# Recognition of a ChrR-like cupin domain-containing protein by a two-helix minibinder

The surface covered on the target, a bacterial ChrR-like cupin domain-containing protein, comprised a helix, the strand preceding it and neighbouring loops. It presented a mixture of nonpolar and charged side chains to a binder of 64 residues. All structures and binding effects described here were inferred by computation, not observed.

Target sequence: MHAIVSDTADKHPETHHRGRDDLPYVTLIAGLEFKLLQVNADTGLWVVQTRFAPGLTIPRHKHTGDVYAVTFSGSWKYLEYPQVNIAGSYLYEPAGSMHTLHVPASNTEPTEVWFAINGANLNLDEQDNVESIWDTSFITALYLEECRKAGFPVPEVIGL

Starting binder: MTIEESIKVLKGLERLFKRKIRRLRRILENDVNISKHEAELLLKSTMWAYDVAKKDRKEQEARR

Computed backbone of the complex, before any changes:
């Protein structure tokens, strides 16, 4: 009677988990903090959780890819639309969409929003010319640099 | 992350950003299907990203 030993097993991609406090918030621009949860350089994906200060405006920008968002707390809106996002709101921003993000100055609590972003934010000047680009490479490098400046270890971002 | 793990990750990012820099330079020289202005912005930001990863890697290596 021969012992049967399986010497082959399918390798499966690992499930990755990050707890609420496993990654630090850093500043992207004044009034906008984020933690970088996940990137995929091949597809251009970047997944962030953001924290918006009351009164924040992110100037008009265009998305090159699809964006998905869930609001966890606070309130915010795109100036181009009447809808206000609050806890539980889901937002779909198709490739090519263009908008201006605003957080009411009257907010009394932090606004926190989860975004999965494909491609780039093309940040526009007052003449709608592209003046800067936030994409996976830029956001990754910014997160690394801000973590380094704050004395944190290299962050364990999923997909690095 | 440990120092050795950090060096490995940062070297990987350096290679990735360097590959993207080469692709963007090729586009600017030979193929202008995207706006030249947008390609120049991407090139500048990607070169900065490469420098960030390289600087961080060198700091980790100095701490070995």
């Amino acid at each position: 009677m021969h012992a049967i030993v399986s010497d082959t097993a399918d390798k499966h991609p690992e499930t990755h988990h990050r707890g609420r406090d496993d990654l630090p918030y850093v500043t992207l621009i004044a009034g906008l903090e984020f933690k970088l949860l996940q990137v995929n350089a091949d597809t251009g994906l970047w997944v962030v959780q953001t924290r918006f200060a009351p009164g924040l405006t992110i100037p008009r920008h265009k998305h090159t890819g699809d964006v998905y968002a869930v609001t966890f707390s606070g309130s915010w809106k795109y100036l181009e639309y009447p809808q206000v996002n609050i806890a539980g709101s889901y937002l779909y921003e198709p490739a090519g969409s263009m908008h201006t993000l605003h957080v009411p100055a009257s907010n009394t609590e932090p606004t926190e929003v989860w975004f999965a972003i494909n491609g780039a934010n093309l940040n526009l000047d007052e003449q709608d010319n592209v003046e800067s680009i936030w994409d996976t490479s830029f956001i990754t490098a910014l997160y690394l640099e801000e973590c380094r400046k704050a004395g944190f270890p290299v962050p364990e971002v999923i997909g690095l | 992350m440990t120092i050795e793990e950090s060096i490995k990750v940062l070297k990987g990012l350096e290679r990735l950003f360097k590959r993207k820099i080469r692709r963007l330079r090729r586009i600017l020289e030979n193929d202008v299907n995207i706006s030249k202005h947008e390609a120049e912005l991407l090139l500048k930001s990607t070169m900065w990203a490469y420098d960030v990863a390289k600087k961080d890697r060198k700091e980790q290596e100095a701490r070995r």

Each trial made replacements in the current lead, the best binder up to that point, beginning with the starting design.

## Trial 1: Leu13 and Val52

With methionine in place of Leu13 and glutamate in place of Val52, looser binding was predicted. Leu13 had rested against target Thr140 and Leu160, and Val52 against target Ala141 and Glu145. The variant could not be placed reliably. Repulsion from Glu145 was a possible cause, although the two replacements were not separated.

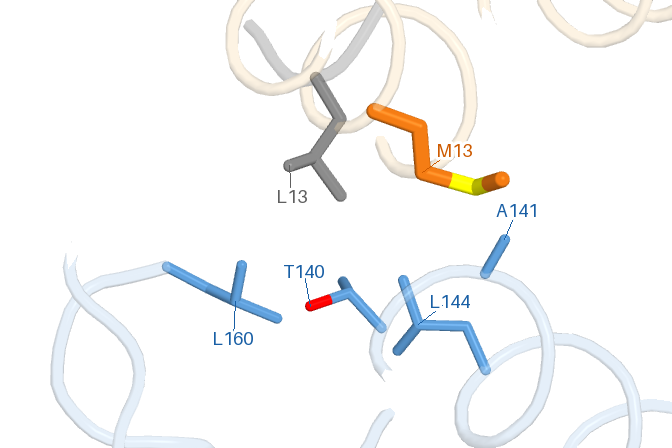
Methionine (orange) in place of Leu13 (gray), with target Thr140, Ala141, Leu144 and Leu160 (blue). Each close-up shows one of several predicted models, with close polar atoms joined by dashes; the text follows the consensus of the predictions, so the two can differ.

## Trial 2: Ala39 and Asp56

With valine in place of Ala39 and leucine in place of Asp56, the modelled interface was far more stable, and both were carried forward. Position 39 made no lasting target contact in either form. Asp56 had paired with target Arg148 but lay near the like-charged Glu145, whereas leucine packed against target Leu144 and Arg148.

Binder Lys55 also gained a salt bridge to Glu145, and binder Met1 a backbone hydrogen bond to target Glu156. Exchanging repulsion for nonpolar contact probably helped, though neither replacement was tested alone.

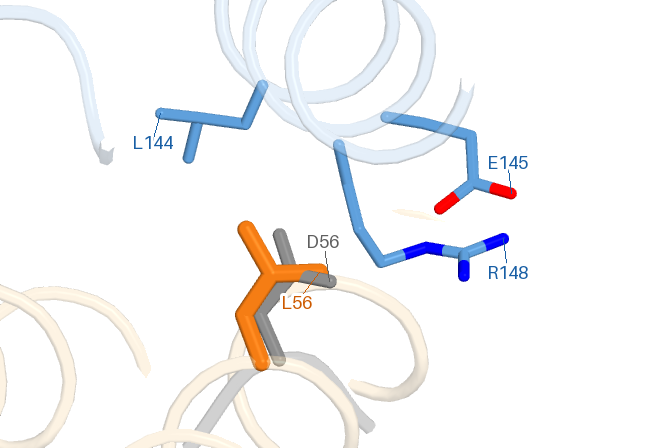
Leucine in place of Asp56, with target Leu144, Glu145 and Arg148.

## Trial 3: Leu41 and Lys55

Alanine in place of Leu41 and serine in place of Lys55 were predicted to reduce affinity relative to the current lead. Alanine retained leucine's contact with target Ile133 but not Val130. Serine hydrogen-bonded to target Arg148, giving up lysine's packing there and its bridge to Glu145. These losses apparently outweighed a new hydrogen bond from binder Thr46 to target Ser137.

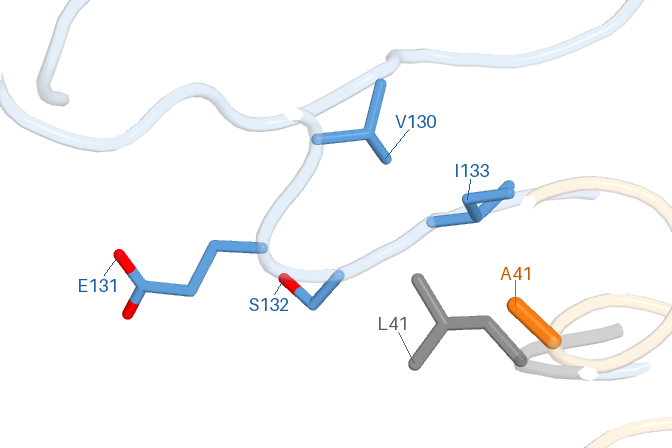
Alanine in place of Leu41, with target Val130, Glu131, Ser132 and Ile133.

## Trial 4: Thr2 and His37

Introducing serine in place of Thr2 and glutamate in place of His37 left predicted binding about level, and the current lead stood. Neither residue at position 2 engaged the target steadily. The hydrogen bonds from His37 to the backbone of target Val130 and from binder Met1 to target Glu156 both disappeared, suggesting that neither was essential.

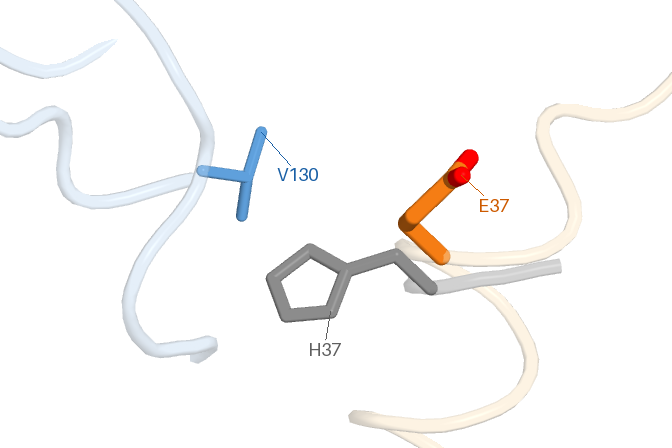
Glutamate in place of His37, with target Val130.

## Trial 5: Lys20

With proline in place of Lys20, the computed interface was far less stable. Lysine had formed a salt bridge with target Asp135 and a hydrogen bond with Ser137. Proline could supply neither and probably distorted the binder's first helix; no dependable bound arrangement emerged.

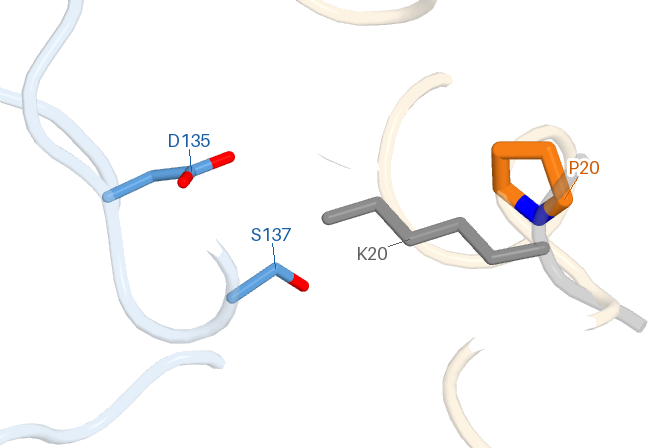
Proline in place of Lys20, with target Asp135 and Ser137.

## Trial 6: Leu16 and Lys55

Phenylalanine in place of Leu16 and tyrosine in place of Lys55 were predicted to lower affinity. Position 16 still touched target Ala41. Tyrosine lay against target Arg148 but lacked the charge to pair with Glu145, and binder Glu59 lost its bridge to Arg148. Disruption of this charged cluster was a plausible explanation.

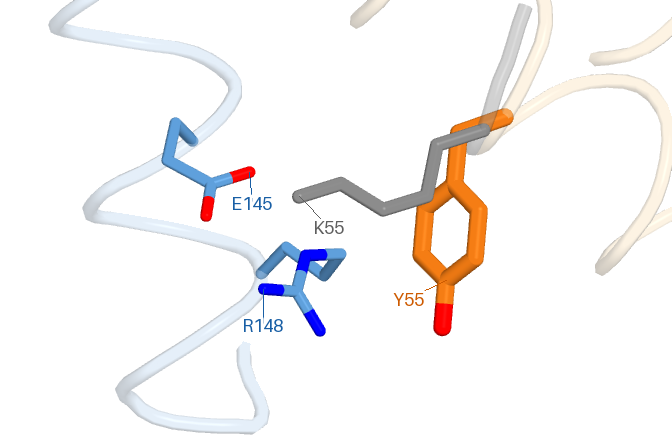
Tyrosine in place of Lys55, with target Glu145 and Arg148.

## Trial 7: Leu10

Phenylalanine in place of Leu10 gave much tighter predicted binding, and this variant became the current lead. Leucine had only grazed target Leu144 and Val154, while the larger ring settled against both. It seemed to fill a nonpolar space between the target's helix and loop, more than offsetting the lost contact between binder Ser6 and Val154.

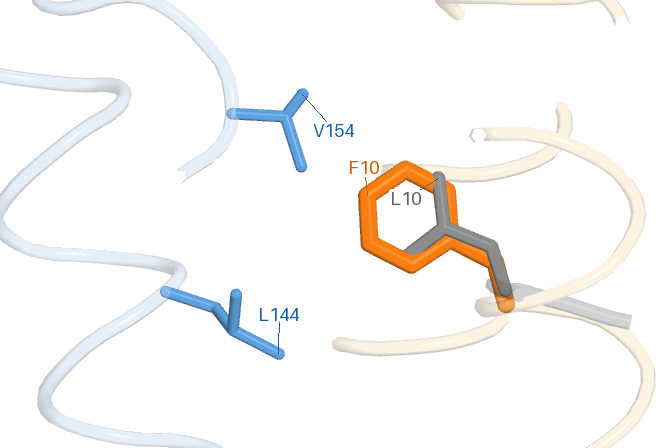
Phenylalanine in place of Leu10, with target Leu144 and Val154.

## Trial 8: Glu29

With alanine in place of Glu29, the modelled interface was about as stable as before, and the replacement was not kept. Neither side chain at this first-helix position made sustained contact with the target.

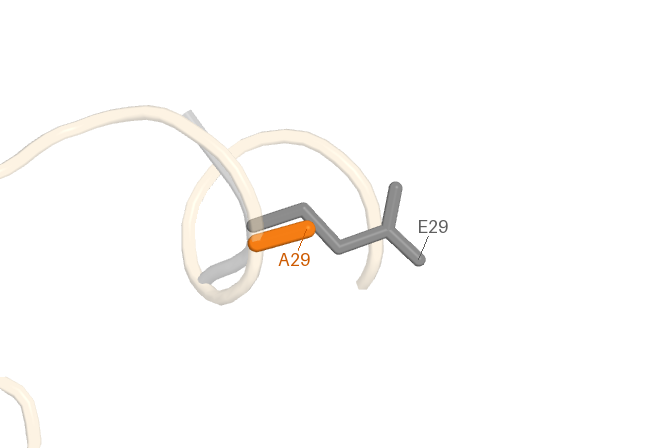
Alanine in place of Glu29, with no target residue near enough to draw.

## Trial 9: Phe17

Threonine in place of Phe17 was predicted to reduce affinity sharply. The ring had covered target Ser137, which threonine scarcely reached, and binder Leu13 lost contact with target Leu160. The aromatic bulk may therefore have supported neighbouring packing as well as its own.

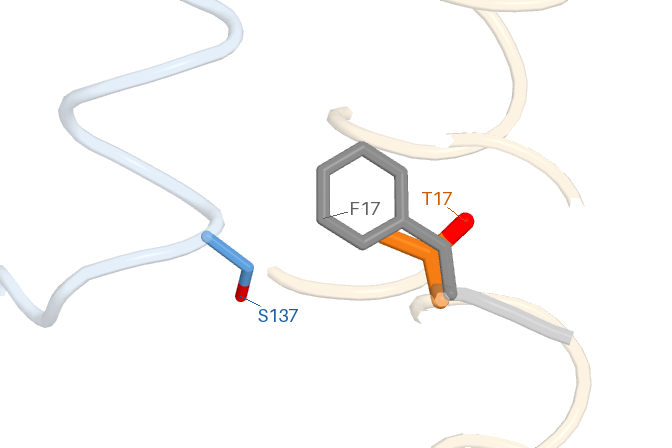
Threonine in place of Phe17, with target Ser137.

## Trial 10: Lys20 and Trp48

With glutamine in place of Lys20 and phenylalanine in place of Trp48, much looser binding was predicted. Lysine had engaged target Asp135 and Ser137, while tryptophan had spanned target Phe138, Ala141 and Leu142. The variant's placement was uncertain, and the loss of charge could not be distinguished here from the loss of ring area.

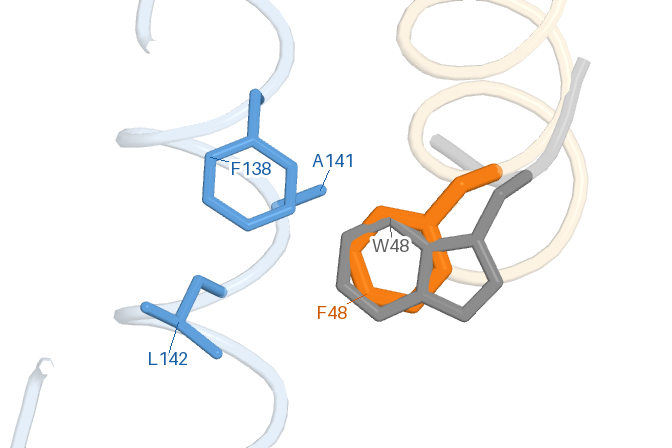
Phenylalanine in place of Trp48, with target Phe138, Ala141 and Leu142.

## Trial 11: His37 and Trp48

Glutamine in place of His37 and phenylalanine in place of Trp48 left the computed interface far less stable. Glutamine preserved the hydrogen bond to target Val130, and phenylalanine kept tryptophan's partners. Binder Ser45 and Ala49 gained packing against target Phe138 and Ser137 respectively, while binder Leu13 parted from target Thr140. These shifts did not readily explain so large a decline, though the smaller ring may have buried less surface.

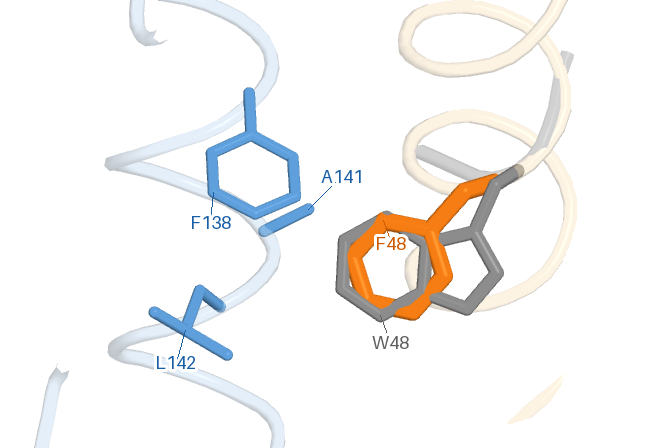
Phenylalanine in place of Trp48, beside target Phe138, Ala141 and Leu142.

## Trial 12: Met1 and Ala49

Tryptophan in place of Met1 and proline in place of Ala49 were predicted to weaken affinity greatly. Met1 had lain against target Val154 and Glu156, and Ala49 had brushed target Ser137 and Ala141. No trustworthy complex was obtained. Proline, lacking a backbone amide hydrogen, may have disrupted the second helix, but the bulky new terminus could also have contributed.

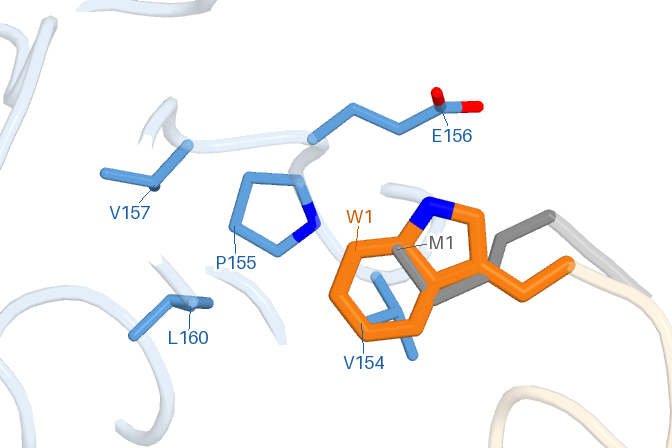
Tryptophan in place of Met1, superimposed on the earlier pose, with target Val154, Pro155, Glu156, Val157 and Leu160.

## Trial 13: Ala49 and Leu56

Introducing isoleucine in place of Ala49 and alanine in place of Leu56 gave much looser predicted binding, with no well-defined placement. Isoleucine may have crowded target Ser137 and Ala141, which Ala49 had lightly touched. Alanine at 56 was probably too short to reproduce leucine's packing against target Leu144 and Arg148.

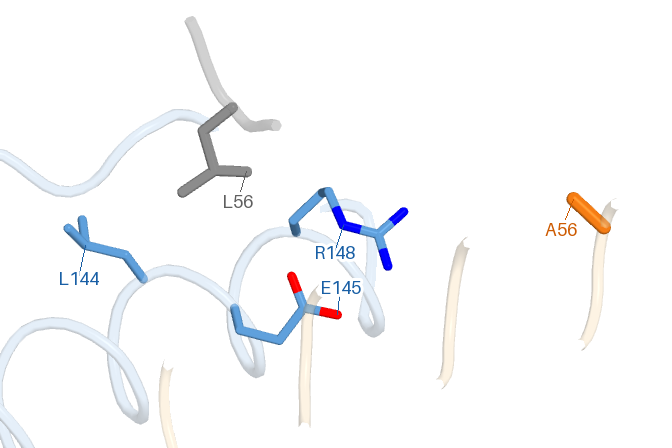
Alanine in place of Leu56, superimposed on the earlier pose, with target Leu144, Glu145 and Arg148.

## Trial 14: Leu41 and Leu56

With isoleucine in place of Leu41 and phenylalanine in place of Leu56, the modelled interface was less stable. Isoleucine kept target Val130 and Ile133 and exchanged Glu131 for Ser132. Phenylalanine added target Val154 to leucine's partners, and binder Lys55 gained packing against target Arg148, but binder Leu13 lost target Thr140. A wider reach apparently did not mean a better fit.

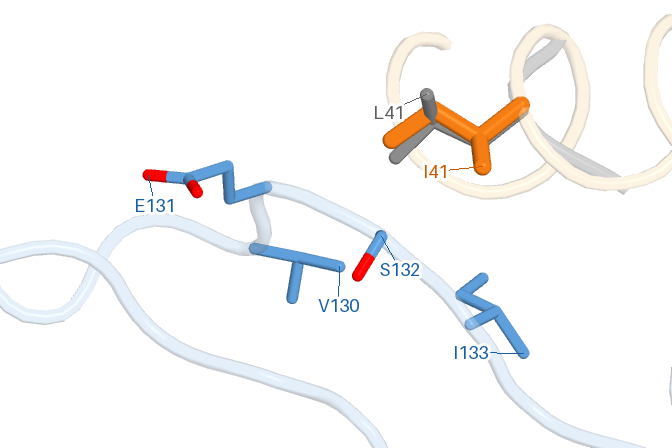
Isoleucine in place of Leu41, with target Val130, Glu131, Ser132 and Ile133.

## Trial 15: Arg63

Lysine in place of Arg63 was predicted to preserve affinity, leaving the current lead unchanged. The replacement conserved a positive charge at the end of the second helix, where neither residue held onto the target.

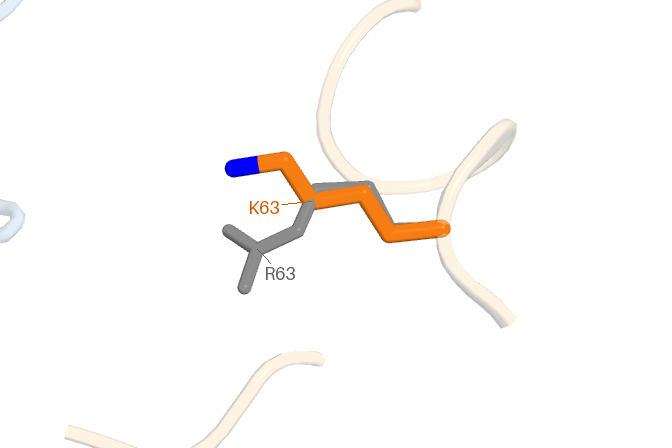
Lysine in place of Arg63, with no target residue near enough to draw.

## Trial 16: Leu56

With lysine in place of Leu56, much looser binding was predicted. Lysine still touched target Arg148 but no longer Leu144, and the bridge from binder Glu59 to Arg148 was lost. This single replacement suggested that the site favored a nonpolar group over a positive charge beside the arginine.

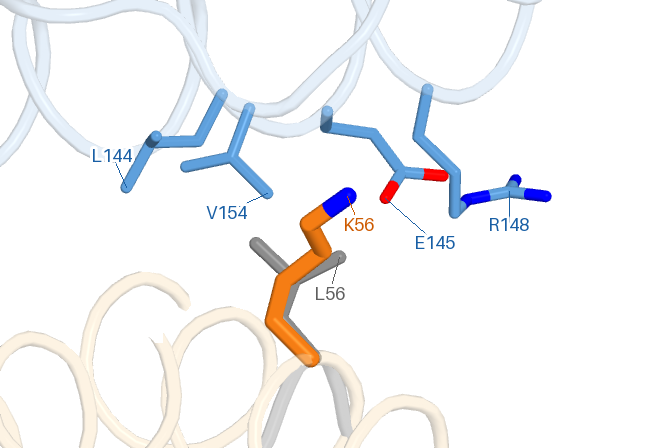
Lysine in place of Leu56, with target Leu144, Glu145, Arg148 and Val154.

## Trial 17: Lys20

Glutamine in place of Lys20, on its own, left the computed interface far less stable. The hydrogen bond to target Ser137 survived, but the salt bridge to Asp135 did not. Charge pairing thus appeared to be lysine's main contribution, consistent with both earlier trials at this position.

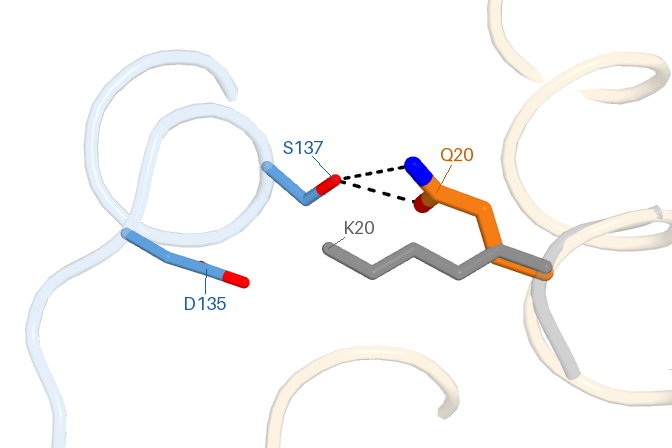
Glutamine in place of Lys20, with target Asp135 and Ser137.

## Trial 18: Ile34 and Leu42

Valine in place of both Ile34 and Leu42 was predicted to enhance affinity, and the pair entered the current lead. Loop position 34 had no persistent target contact before or after, and position 42 met target Ile133 in both forms. The contacts did not explain the gain.

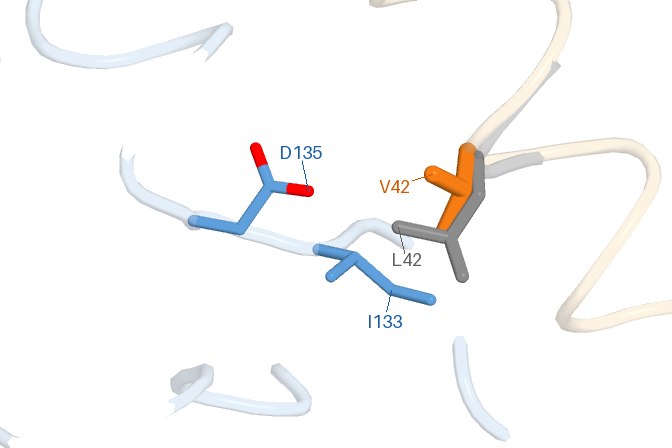
Valine in place of Leu42, with target Ile133 and Asp135.

## Trial 19: Phe17 and Val52

Threonine in place of Phe17 and tryptophan in place of Val52 gave much looser predicted binding and no reliable complex. Phe17 had rested on target Ser137, and Val52 on target Ala141. Threonine alone had already been costly, so crowding by tryptophan remained only a possibility.

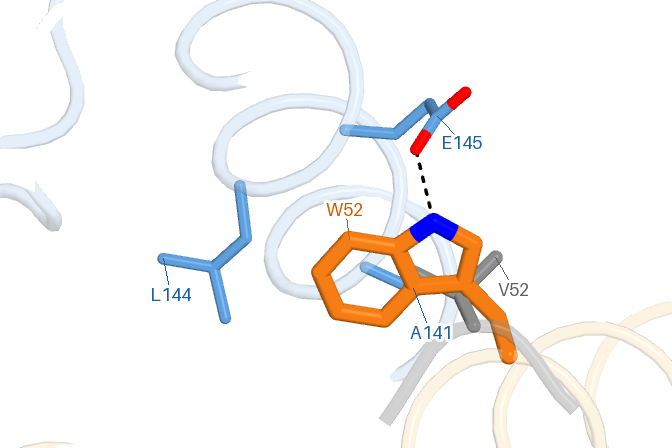
Tryptophan in place of Val52, with target Ala141, Leu144 and Glu145.

## The resulting binder

The best design came from trial 18. It carried the new residues Phe10, Val34, Val39, Val42 and Leu56, had a confidently modelled interface, and was predicted to bind far better than the starting design.

Final binder: MTIEESIKVFKGLERLFKRKIRRLRRILENDVNVSKHEVELVLKSTMWAYDVAKKLRKEQEARR

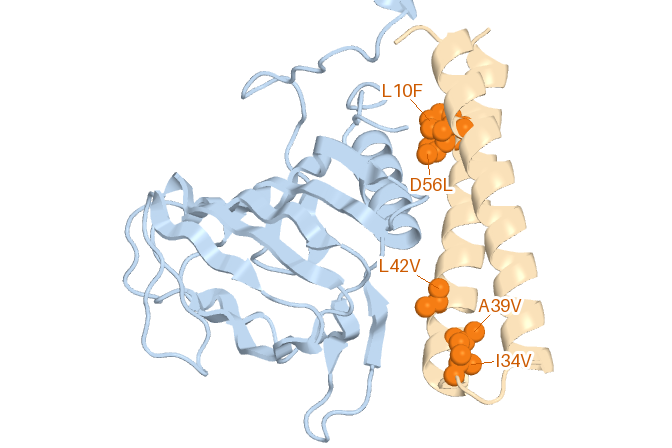
The final complex, with the target pale blue, the binder pale orange and the replaced side chains as orange spheres.

## What the target favored

The predictions favored nonpolar packing along the target's helix, flanked by charge pairs. The clearest binder preferences were phenylalanine at 10 against target Leu144 and Val154, phenylalanine at 17 over Ser137, positively charged lysine at 20 beside Asp135, and leucine at 56 against Leu144 and Arg148. Paired replacements gave less direct support for keeping the broad ring of Trp48, the aliphatic Leu13, Leu41 and Val52, and the bridges from Lys55 and Glu59 to target Glu145 and Arg148.

The predictions argued against proline within either helix, a neutral residue at 20, a charge at 56 and smaller side chains at the aromatic positions.